Q: An aspartate sits at the end of a strand, just before a loop of arginine, lysine and tyrosine. It belongs to the target, a sugar kinase from an unclassified Romboutsia, and the binder is a nanobody, numbered sequentially along its chain.

Target, possibly a single domain: MSEANNKKVLGFGEVMLRLIPPNNKKIIQSNSFEAIYGGGEANVIASLSCFGHKTKFATKLPDNSLGDKVIRDLKGFDIDTSSVVRGEGRLGIYFSEIGHGYRSTEVIYDRKYSAISMANKEEFDIKSMLKDVSLVHMSGITPALSKELYNLVIDIAKHCKENGILVSLDSNYRAKLWSLEEAKGFLEKVLPYVDIAFLGKL

Starting nanobody: QVQLQESGGGLVQAGGSLRLSCKASGIDIKYLLMTWYRQAPGKERELVALISTDDDTITVDSVKGRFTISRDNVQNTVYLEMNNLKPEDTAVYYCNAFDSSRGAFYWGQGTQVTVSS

A model of the two together, with the target as the first chain:
């Protein structure tokens, strides 16, 4: 067995509650919603788990029933949640319509001031988080959420470089979160530590 | 104690304008999903417009282009600017807040809007 087969792939980022109108309804038409987890980094990790990789996810969730729901959903994919931090705050939420035929679709974000976006980087024990990890996956969304998370992403990448852990990064630019200049500035700082890059349209 | 207080309703001629306000106390609206609903006599309450913590908005098709939801987090107030009012806009308008950190909904008492033809 290779060393990589004994270790986990870690994702780090925000996990949100995704609310989907049932029966292809518009958000404004629906009295109910199907609830699942959502988040770019978490979706990648869930996919890897489905392909048989050992996986882990780190984030911060509110200490309430919505945070419990996210943990339950991640565990349902056999994702190791031991490095999830719990505390005060709200869970980020987004509403998304499923497109069908000629209908336009809408996505409504309700994610400002989430527990993870307001977290201090010292709430995360990087050494403990990465102990049994061979690859870390992150994206450009997370450093755009706050200065603390910007610095934490860089610190994680540096620790990985120092300890032979591979770093995967999806640039994942979001104009609503920060400017293109800020995103490019981040990439210049982090790319020296990145082994696998997904640098779509920047 | 959380309270929402609507104001700014009244009688207006068709084609006129009104600005509704929803002042919150006991909670900070910057953390909340804020919604305007309305209920006409004999009809079910319907969503009119919402604004998220990210300032993403939805407006129902019948009022799109005429009504605008906004918020002032410093004044702790949500607004509904209503232009080119029509008799079918006559209803009681309600402010609603959703606090996802507590799983709680809050409702105002409503304010009457009457549009004469």
């Amino acid at each position: 067995m290779s060393e990589a087969n004994n270790k986990k792939v870690l994702g780090f980022g925000e996990v949100m509650l995704r609310l989907i109108p049932p029966n292809n309804k518009k958000i404004i038409q629906s009295n109910s919603f199907e609830a699942i987890y959502g988040g770019g980094e978490a979706n990648v990790i869930a996919s890897l788990s489905c392909f048989g990789h050992k996986t882990k996810f780190a984030t911060k969730l509110p200490d309430n029933s919505l945070g419990d729901k996210v943990i339950r959903d991640l565990k349902g994919f056999d994702i190791d949640t031991s490095s999830v931090v719990r505390g005060e705050g709200r869970l980020g939420i987004y509403f998304s319509e499923i497109g069908h035929g000629y209908r336009s679709t809408e996505v409504i974000y309700d994610r400002k001031y989430s527990a993870i976006s307001m977290a201090n980087k010292e709430e995360f024990d990087i050494k403990s988080m990465l102990k049994d990890v061979s690859l870390v996956h992150m994206s450009g969304i997370t450093p755009a959420l706050s200065k603390e998370l910007y610095n934490l992403v860089i610190d994680i990448a540096k620790h990985c470089k120092e300890n032979g852990i591979l770093v995967s990064l999806d640039s994942n630019y979001r104009a609503k979160l920060w400017s293109l200049e800020e995103a490019k500035g981040f990439l210049e700082k982090v790319l020296p530590y990145v082994d696998i890059a997904f640098l779509g349209k920047l | 104690q959380v309270q929402l207080q609507e104001s700014g309703g009244g009688l207006v001629q068709a084609g006129g304008s009104l600005r509704l306000s929803c002042k919150a106390s006991g909670i900070d609206i910057k953390y909340l999903l804020m919604t305007w609903y309305r209920q006409a006599p004999g009809k079910e309450r319907e969503l009119v417009a919402l604004i998220s913590t990210d300032d993403d908005t939805i407006t129902v098709d019948s009022v799109k282009g005429r009504f605008t939801i906004s918020r002032d987090n410093v004044q702790n107030t949500v607004y509904l600017e209503m232009n080119n009012l029509k008799p079918e806009d006559t209803a009681v308008y309600y402010c609603n807040a959703f606090d996802s950190s507590r799983g709680a909904f809050y409702w105002g008492q409503g304010t009457q809007v009457t549009v004469s033809s």

How do they meet?

A: All structures and binding changes here are computed rather than measured. The aspartate is the target's D110, and the binder's CDR2 lies along that stretch. CDR1 touches the target's F95 and Y113, while CDR3 reaches its N64 and R90.

Q: True or false: L33F with S100G weakens predicted binding.

A: True, by a large margin, and no reliable pose emerges. The binder's L33, in CDR1, rests against the target's F95, and its S100, in CDR3, hydrogen-bonds to the target's R90. Phenylalanine may crowd the first contact, and glycine has no hydroxyl for the second. Either could be responsible, and the starting design remains the running best.

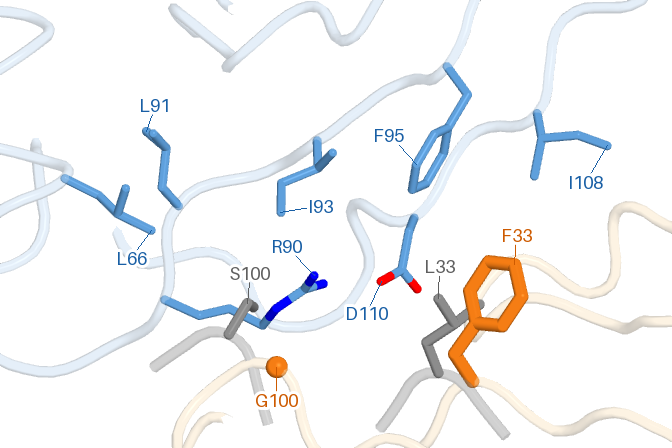
L33F and S100G near the target's F95 and R90, with old side chains gray, new ones orange and target residues blue. Throughout, dashed lines are the polar contacts of just the one model drawn; a bond that most other predictions lack is treated as absent in the text.

Q: Evaluate the effect of D56K with I58T on affinity.

A: Predicted affinity falls sharply, and the mutant cannot be placed with confidence. In CDR2, D56 touches the target's I108, hydrogen-bonds to its Y109 backbone and forms a salt bridge with its K176. Lysine would put like charges together there. Threonine also makes position 58 more polar, where it faces the target's I27, I28 and I108. Neither replacement is kept.

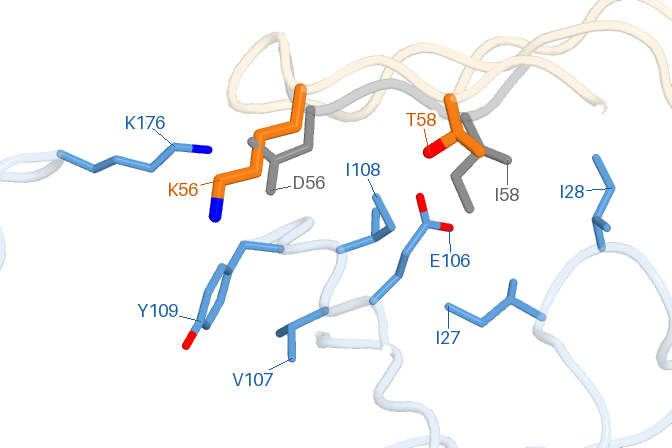
D56K and I58T, overlaid on the earlier pose, near the target's I28, I108 and K176.

Q: Does the mutant with S52P and T53R bind less well than the running best?

A: Yes, far less well in the prediction, with no dependable pose. The binder's S52 hydrogen-bonds to the target's Y109 backbone, and its T53 to D110 and the backbone of R111 and K112. Proline removes a hydroxyl and constrains the loop. Arginine might seem a good partner for D110, but it is probably too long to reproduce threonine's close bonds.

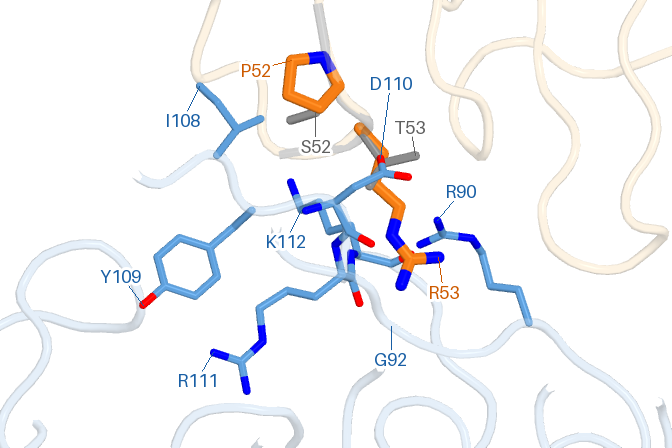
S52P and T53R, overlaid on the earlier pose, beside the target's Y109 to K112.

Q: True or false: S52V with S101P makes a weaker binder.

A: True, it is predicted to be much weaker, and its placement is uncertain. Valine cannot make the side-chain hydrogen bond that serine offers the target's Y109. In CDR3, S101 bonds to the target's N64 through its backbone, which proline would stiffen and deprive of its amide hydrogen. Both replacements are dropped.

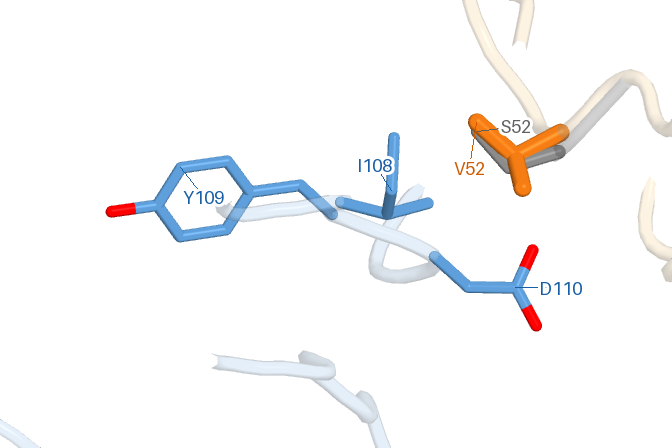
S52V, overlaid on the earlier pose, beside the target's Y109 and D110.

Q: How do I58L and S100L affect affinity?

A: They have no discernible effect on predicted affinity. L58 still touches the target's I27 and I108, exchanging I28 for E106. L100 gives up the hydrogen bond to R90 and settles against the target's L66 and I93, while the binder's S101 loses its contact with R90. New hydrophobic contact may offset the losses. The running best is unchanged.

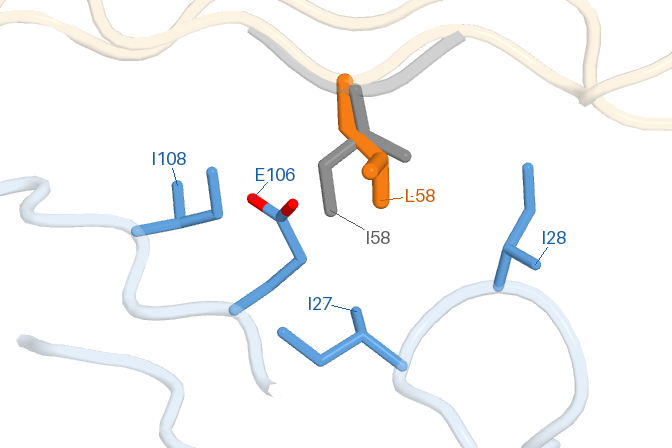
I58L among the target's I27, I28, E106 and I108.

Q: Does the mutant with T53Q and T57V bind less well than the running best?

A: Yes, predicted binding is far poorer, and no trustworthy pose is found. The binder's T57 only grazes the target's I108, and valine is similar in shape. That makes T53Q the likelier cause: glutamine is polar, but its bonding groups sit farther out than the hydroxyl that meets D110.

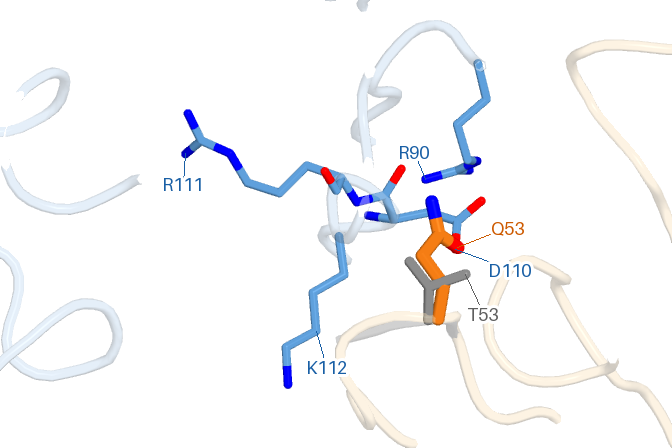
T53Q, overlaid on the earlier pose, near the target's D110, R111 and K112.

Q: True or false: Y31W with D56A weakens binding.

A: True, greatly so in the prediction, which yields no convincing pose. The binder's Y31, in CDR1, lies against the target's Y113, and tryptophan's larger ring may fit differently. Alanine at 56 has no carboxylate to offer the target's Y109 backbone or K176. The two effects cannot be separated.

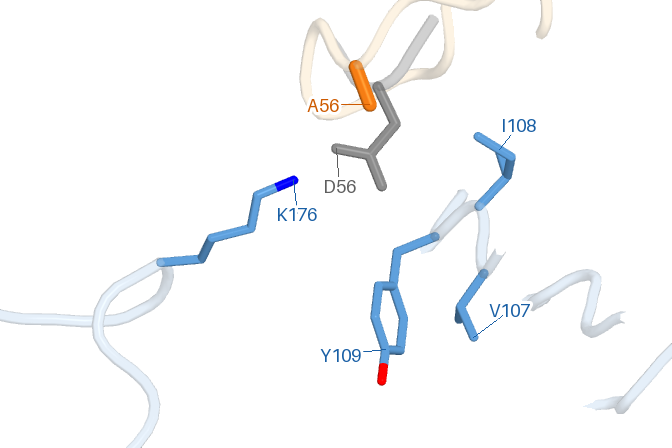
D56A, overlaid on the earlier pose, near the target's I108, Y109 and K176.

Q: Evaluate the effect of I29V with S101T.

A: Predicted affinity barely shifts. Position 29, in CDR1, makes no lasting target contact with either side chain. T101 loses serine's contact with the target's R90 but keeps the bond to N64. That bond uses the binder's backbone, which may explain why this conservative replacement is tolerated. The starting design is still the running best.

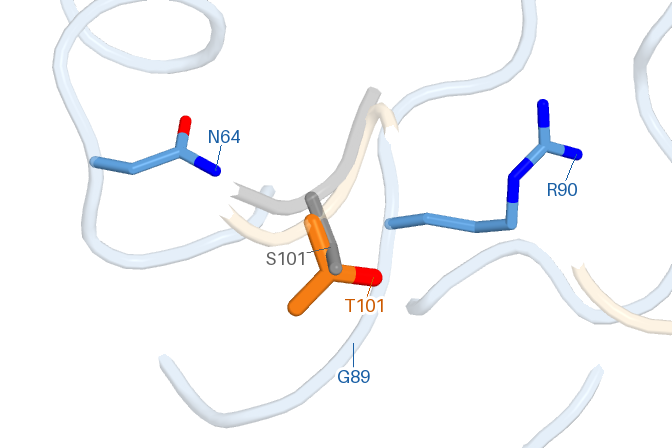
S101T near the target's N64, G89 and R90.

Q: Does the mutant with D54E and S100Q bind less well than the running best?

A: Yes, it is expected to bind far less well, and has no reliable pose. The binder's D54 hydrogen-bonds to the backbone of the target's R111 and K112, despite the like charge of D110 nearby. Glutamate's extra carbon may carry the carboxylate past those partners. Glutamine at 100 could also disturb the bond to R90.

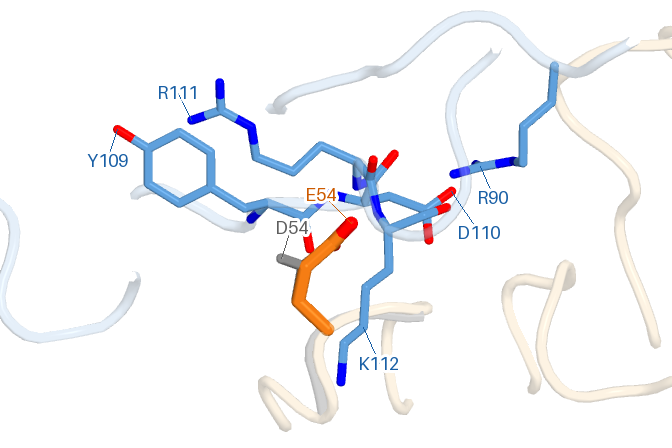
D54E, overlaid on the earlier pose, beside the target's D110, R111 and K112.

Q: True or false: I58A with S100T makes a weaker binder.

A: False, it is predicted to be stronger, and becomes the running best. T100 trades the R90 bond for one to the backbone of the target's L91, bonds to N64 through its own backbone, and nestles against L66 and L91. Threonine's combination of hydroxyl and methyl plausibly suits this partly polar, partly greasy spot.

A58 only brushes the target's I28, E106 and I108. The binder's L50 now meets I108 while its D56 loses that contact, and its F98 gains contact with I93. A smaller residue at 58 may let the surfaces resettle, but neither replacement can be credited alone.

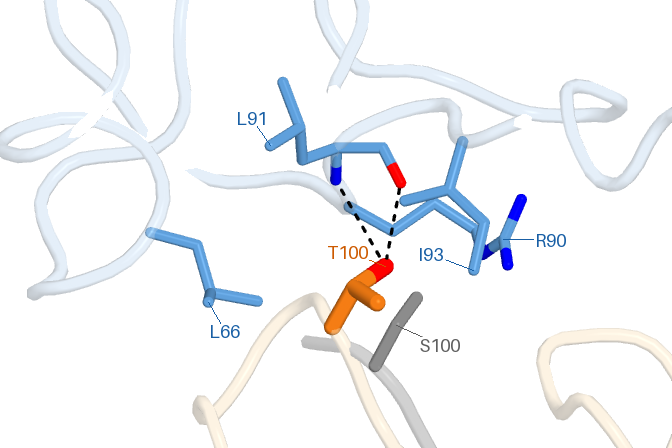
S100T among the target's L66, R90, L91 and I93.

Q: What do D56N and F98W do to affinity?

A: Predicted affinity decreases, so neither is carried forward. N56 keeps the hydrogen bond to the target's Y109 backbone. W98, in CDR3, keeps contact with the target's L66 and I93 and adds L19, while the binder's T100 gains a bond to R90. These contacts do not explain the decline, though the lost charge or added bulk might matter.

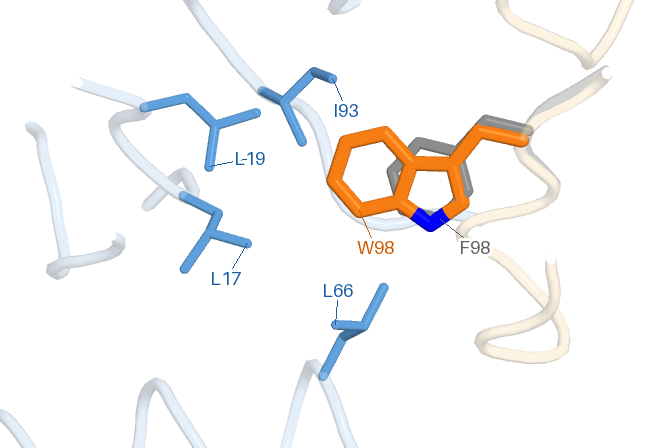
F98W near the target's L19, L66 and I93.

Q: Does the mutant with D54R and G103K bind less well than the running best?

A: Yes, far less well by prediction, with no settled pose. Arginine at 54 would remove the repulsion from the target's D110, but also the short carboxylate suited to the R111 and K112 backbone. The binder's G103, in CDR3, lies just within reach of the target's N64 and L66, where lysine may be too large.

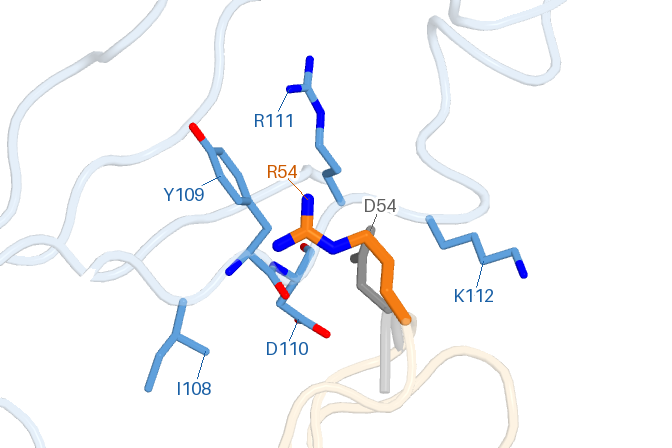
D54R, overlaid on the earlier pose, beside the target's D110, R111 and K112.

Q: True or false: D56L with R102S weakens binding.

A: True, predicted binding drops steeply, and the pose becomes unreliable. Leucine's side chain cannot hydrogen-bond to the target's Y109 backbone, as both aspartate and asparagine can. The binder's R102 only skims the target's N64, so position 56 is the more likely cause, although R102 could help shape CDR3.

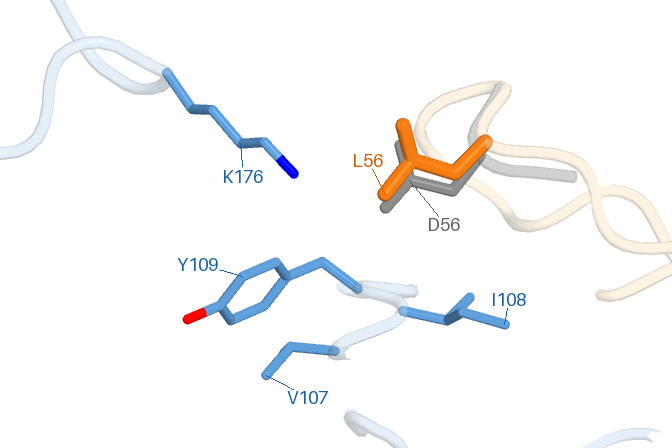
D56L, overlaid on the earlier pose, near the target's I108 and Y109.

Q: Evaluate the effect of L33N with T53N.

A: Predicted affinity decreases greatly, and no credible pose remains. In the running best, L33 touches the target's F95 and D110, while T53 bonds to R90, D110 and the K112 backbone. Asparagine is a poor hydrophobic partner for F95, and at 53 its flat amide probably cannot copy threonine's bonding geometry.

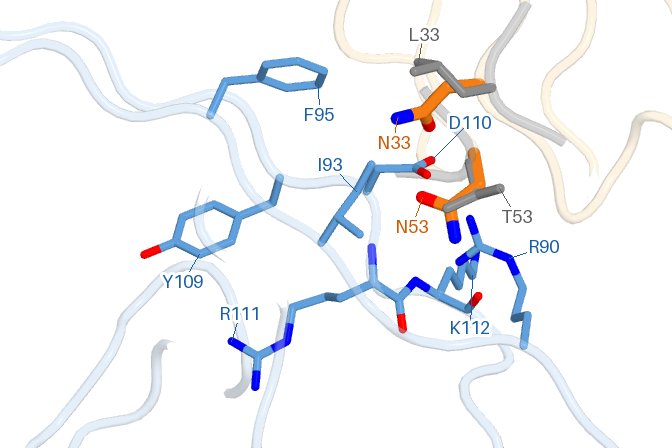
L33N and T53N, overlaid on the earlier pose, near the target's R90, F95 and D110.

Q: Does the mutant with L33K and T100R bind less well than the running best?

A: Yes, it is predicted to be much weaker and cannot be positioned reliably. Lysine at 33 could approach the target's D110, but would place a charge against F95. Arginine at 100 would bring a long, charged side chain to the target's L66 and L91, near the positive R90. Either may be costly.

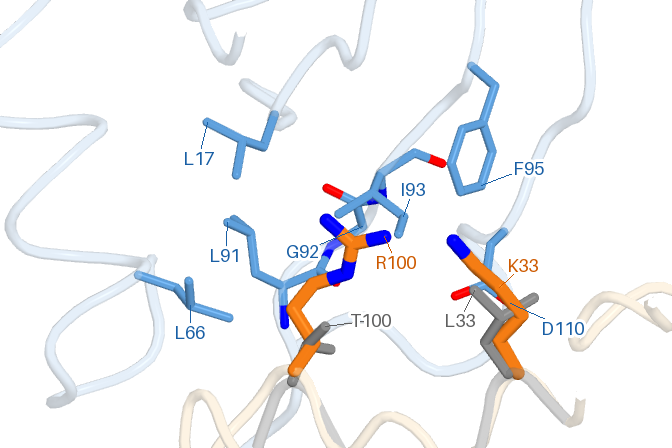
L33K and T100R, overlaid on the earlier pose, near the target's L66, L91, F95 and D110.

Q: True or false: T57I with G103A makes a weaker binder.

A: False, predicted binding strengthens, and both replacements are kept. A103 sits against the target's N64 and L66, which glycine hardly reaches, so its methyl may fill a small gap. I57, like the threonine it replaces, only grazes the target's E106, and the binder's D56 regains contact with I108. The contacts point toward G103A without isolating it.

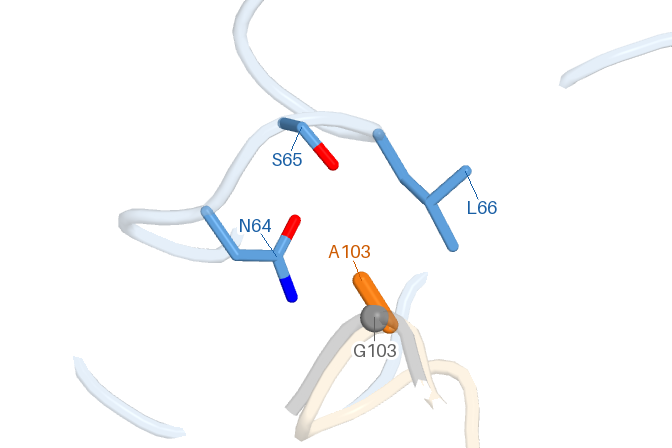
G103A beside the target's N64, S65 and L66.

Q: Which design is best overall?

A: The one carrying T57I, I58A, S100T and G103A. Its predicted binding is far better than the start's, with moderate confidence in the modelled interface.

Its sequence: QVQLQESGGGLVQAGGSLRLSCKASGIDIKYLLMTWYRQAPGKERELVALISTDDDIATVDSVKGRFTISRDNVQNTVYLEMNNLKPEDTAVYYCNAFDTSRAAFYWGQGTQVTVSS

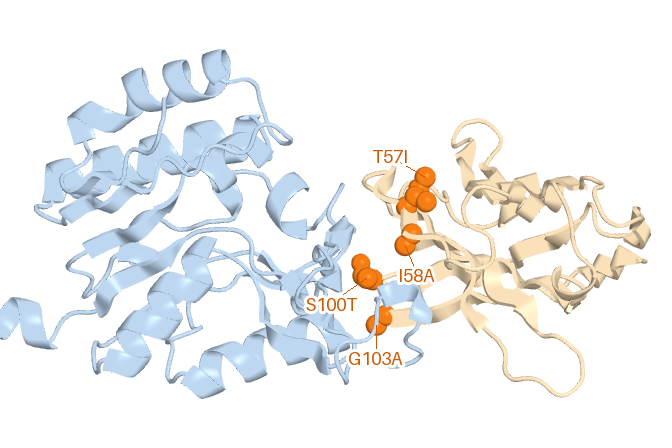
The whole final complex, with the target pale blue, the binder pale orange and side chains that differ from the start as orange spheres.

Q: What does this target want from a binder?

A: The predictions favor short polar side chains in CDR2, with the binder's S52, T53, D54 and D56 hydrogen-bonding along the target's Y109 to K112. Around them, they favor hydrophobic contact: the binder's Y31 on the target's Y113, L33 on F95, L47 and V60 on I28, L50 on I108, and F98 on L66 and I93.

There seems to be room for modest changes at the edges. The favored combination has isoleucine at 57, alanine at 58, threonine at 100 against the target's L66 and L91, and alanine at 103. Serine or threonine at 101 preserves the backbone bond to N64.

Because replacements come in pairs, individual blame is uncertain. Still, the predictions argue against disturbing the binder's 52, 53, 54 and 56, replacing L33 with an aromatic or polar residue, or putting long, positively charged side chains at 100 or 103.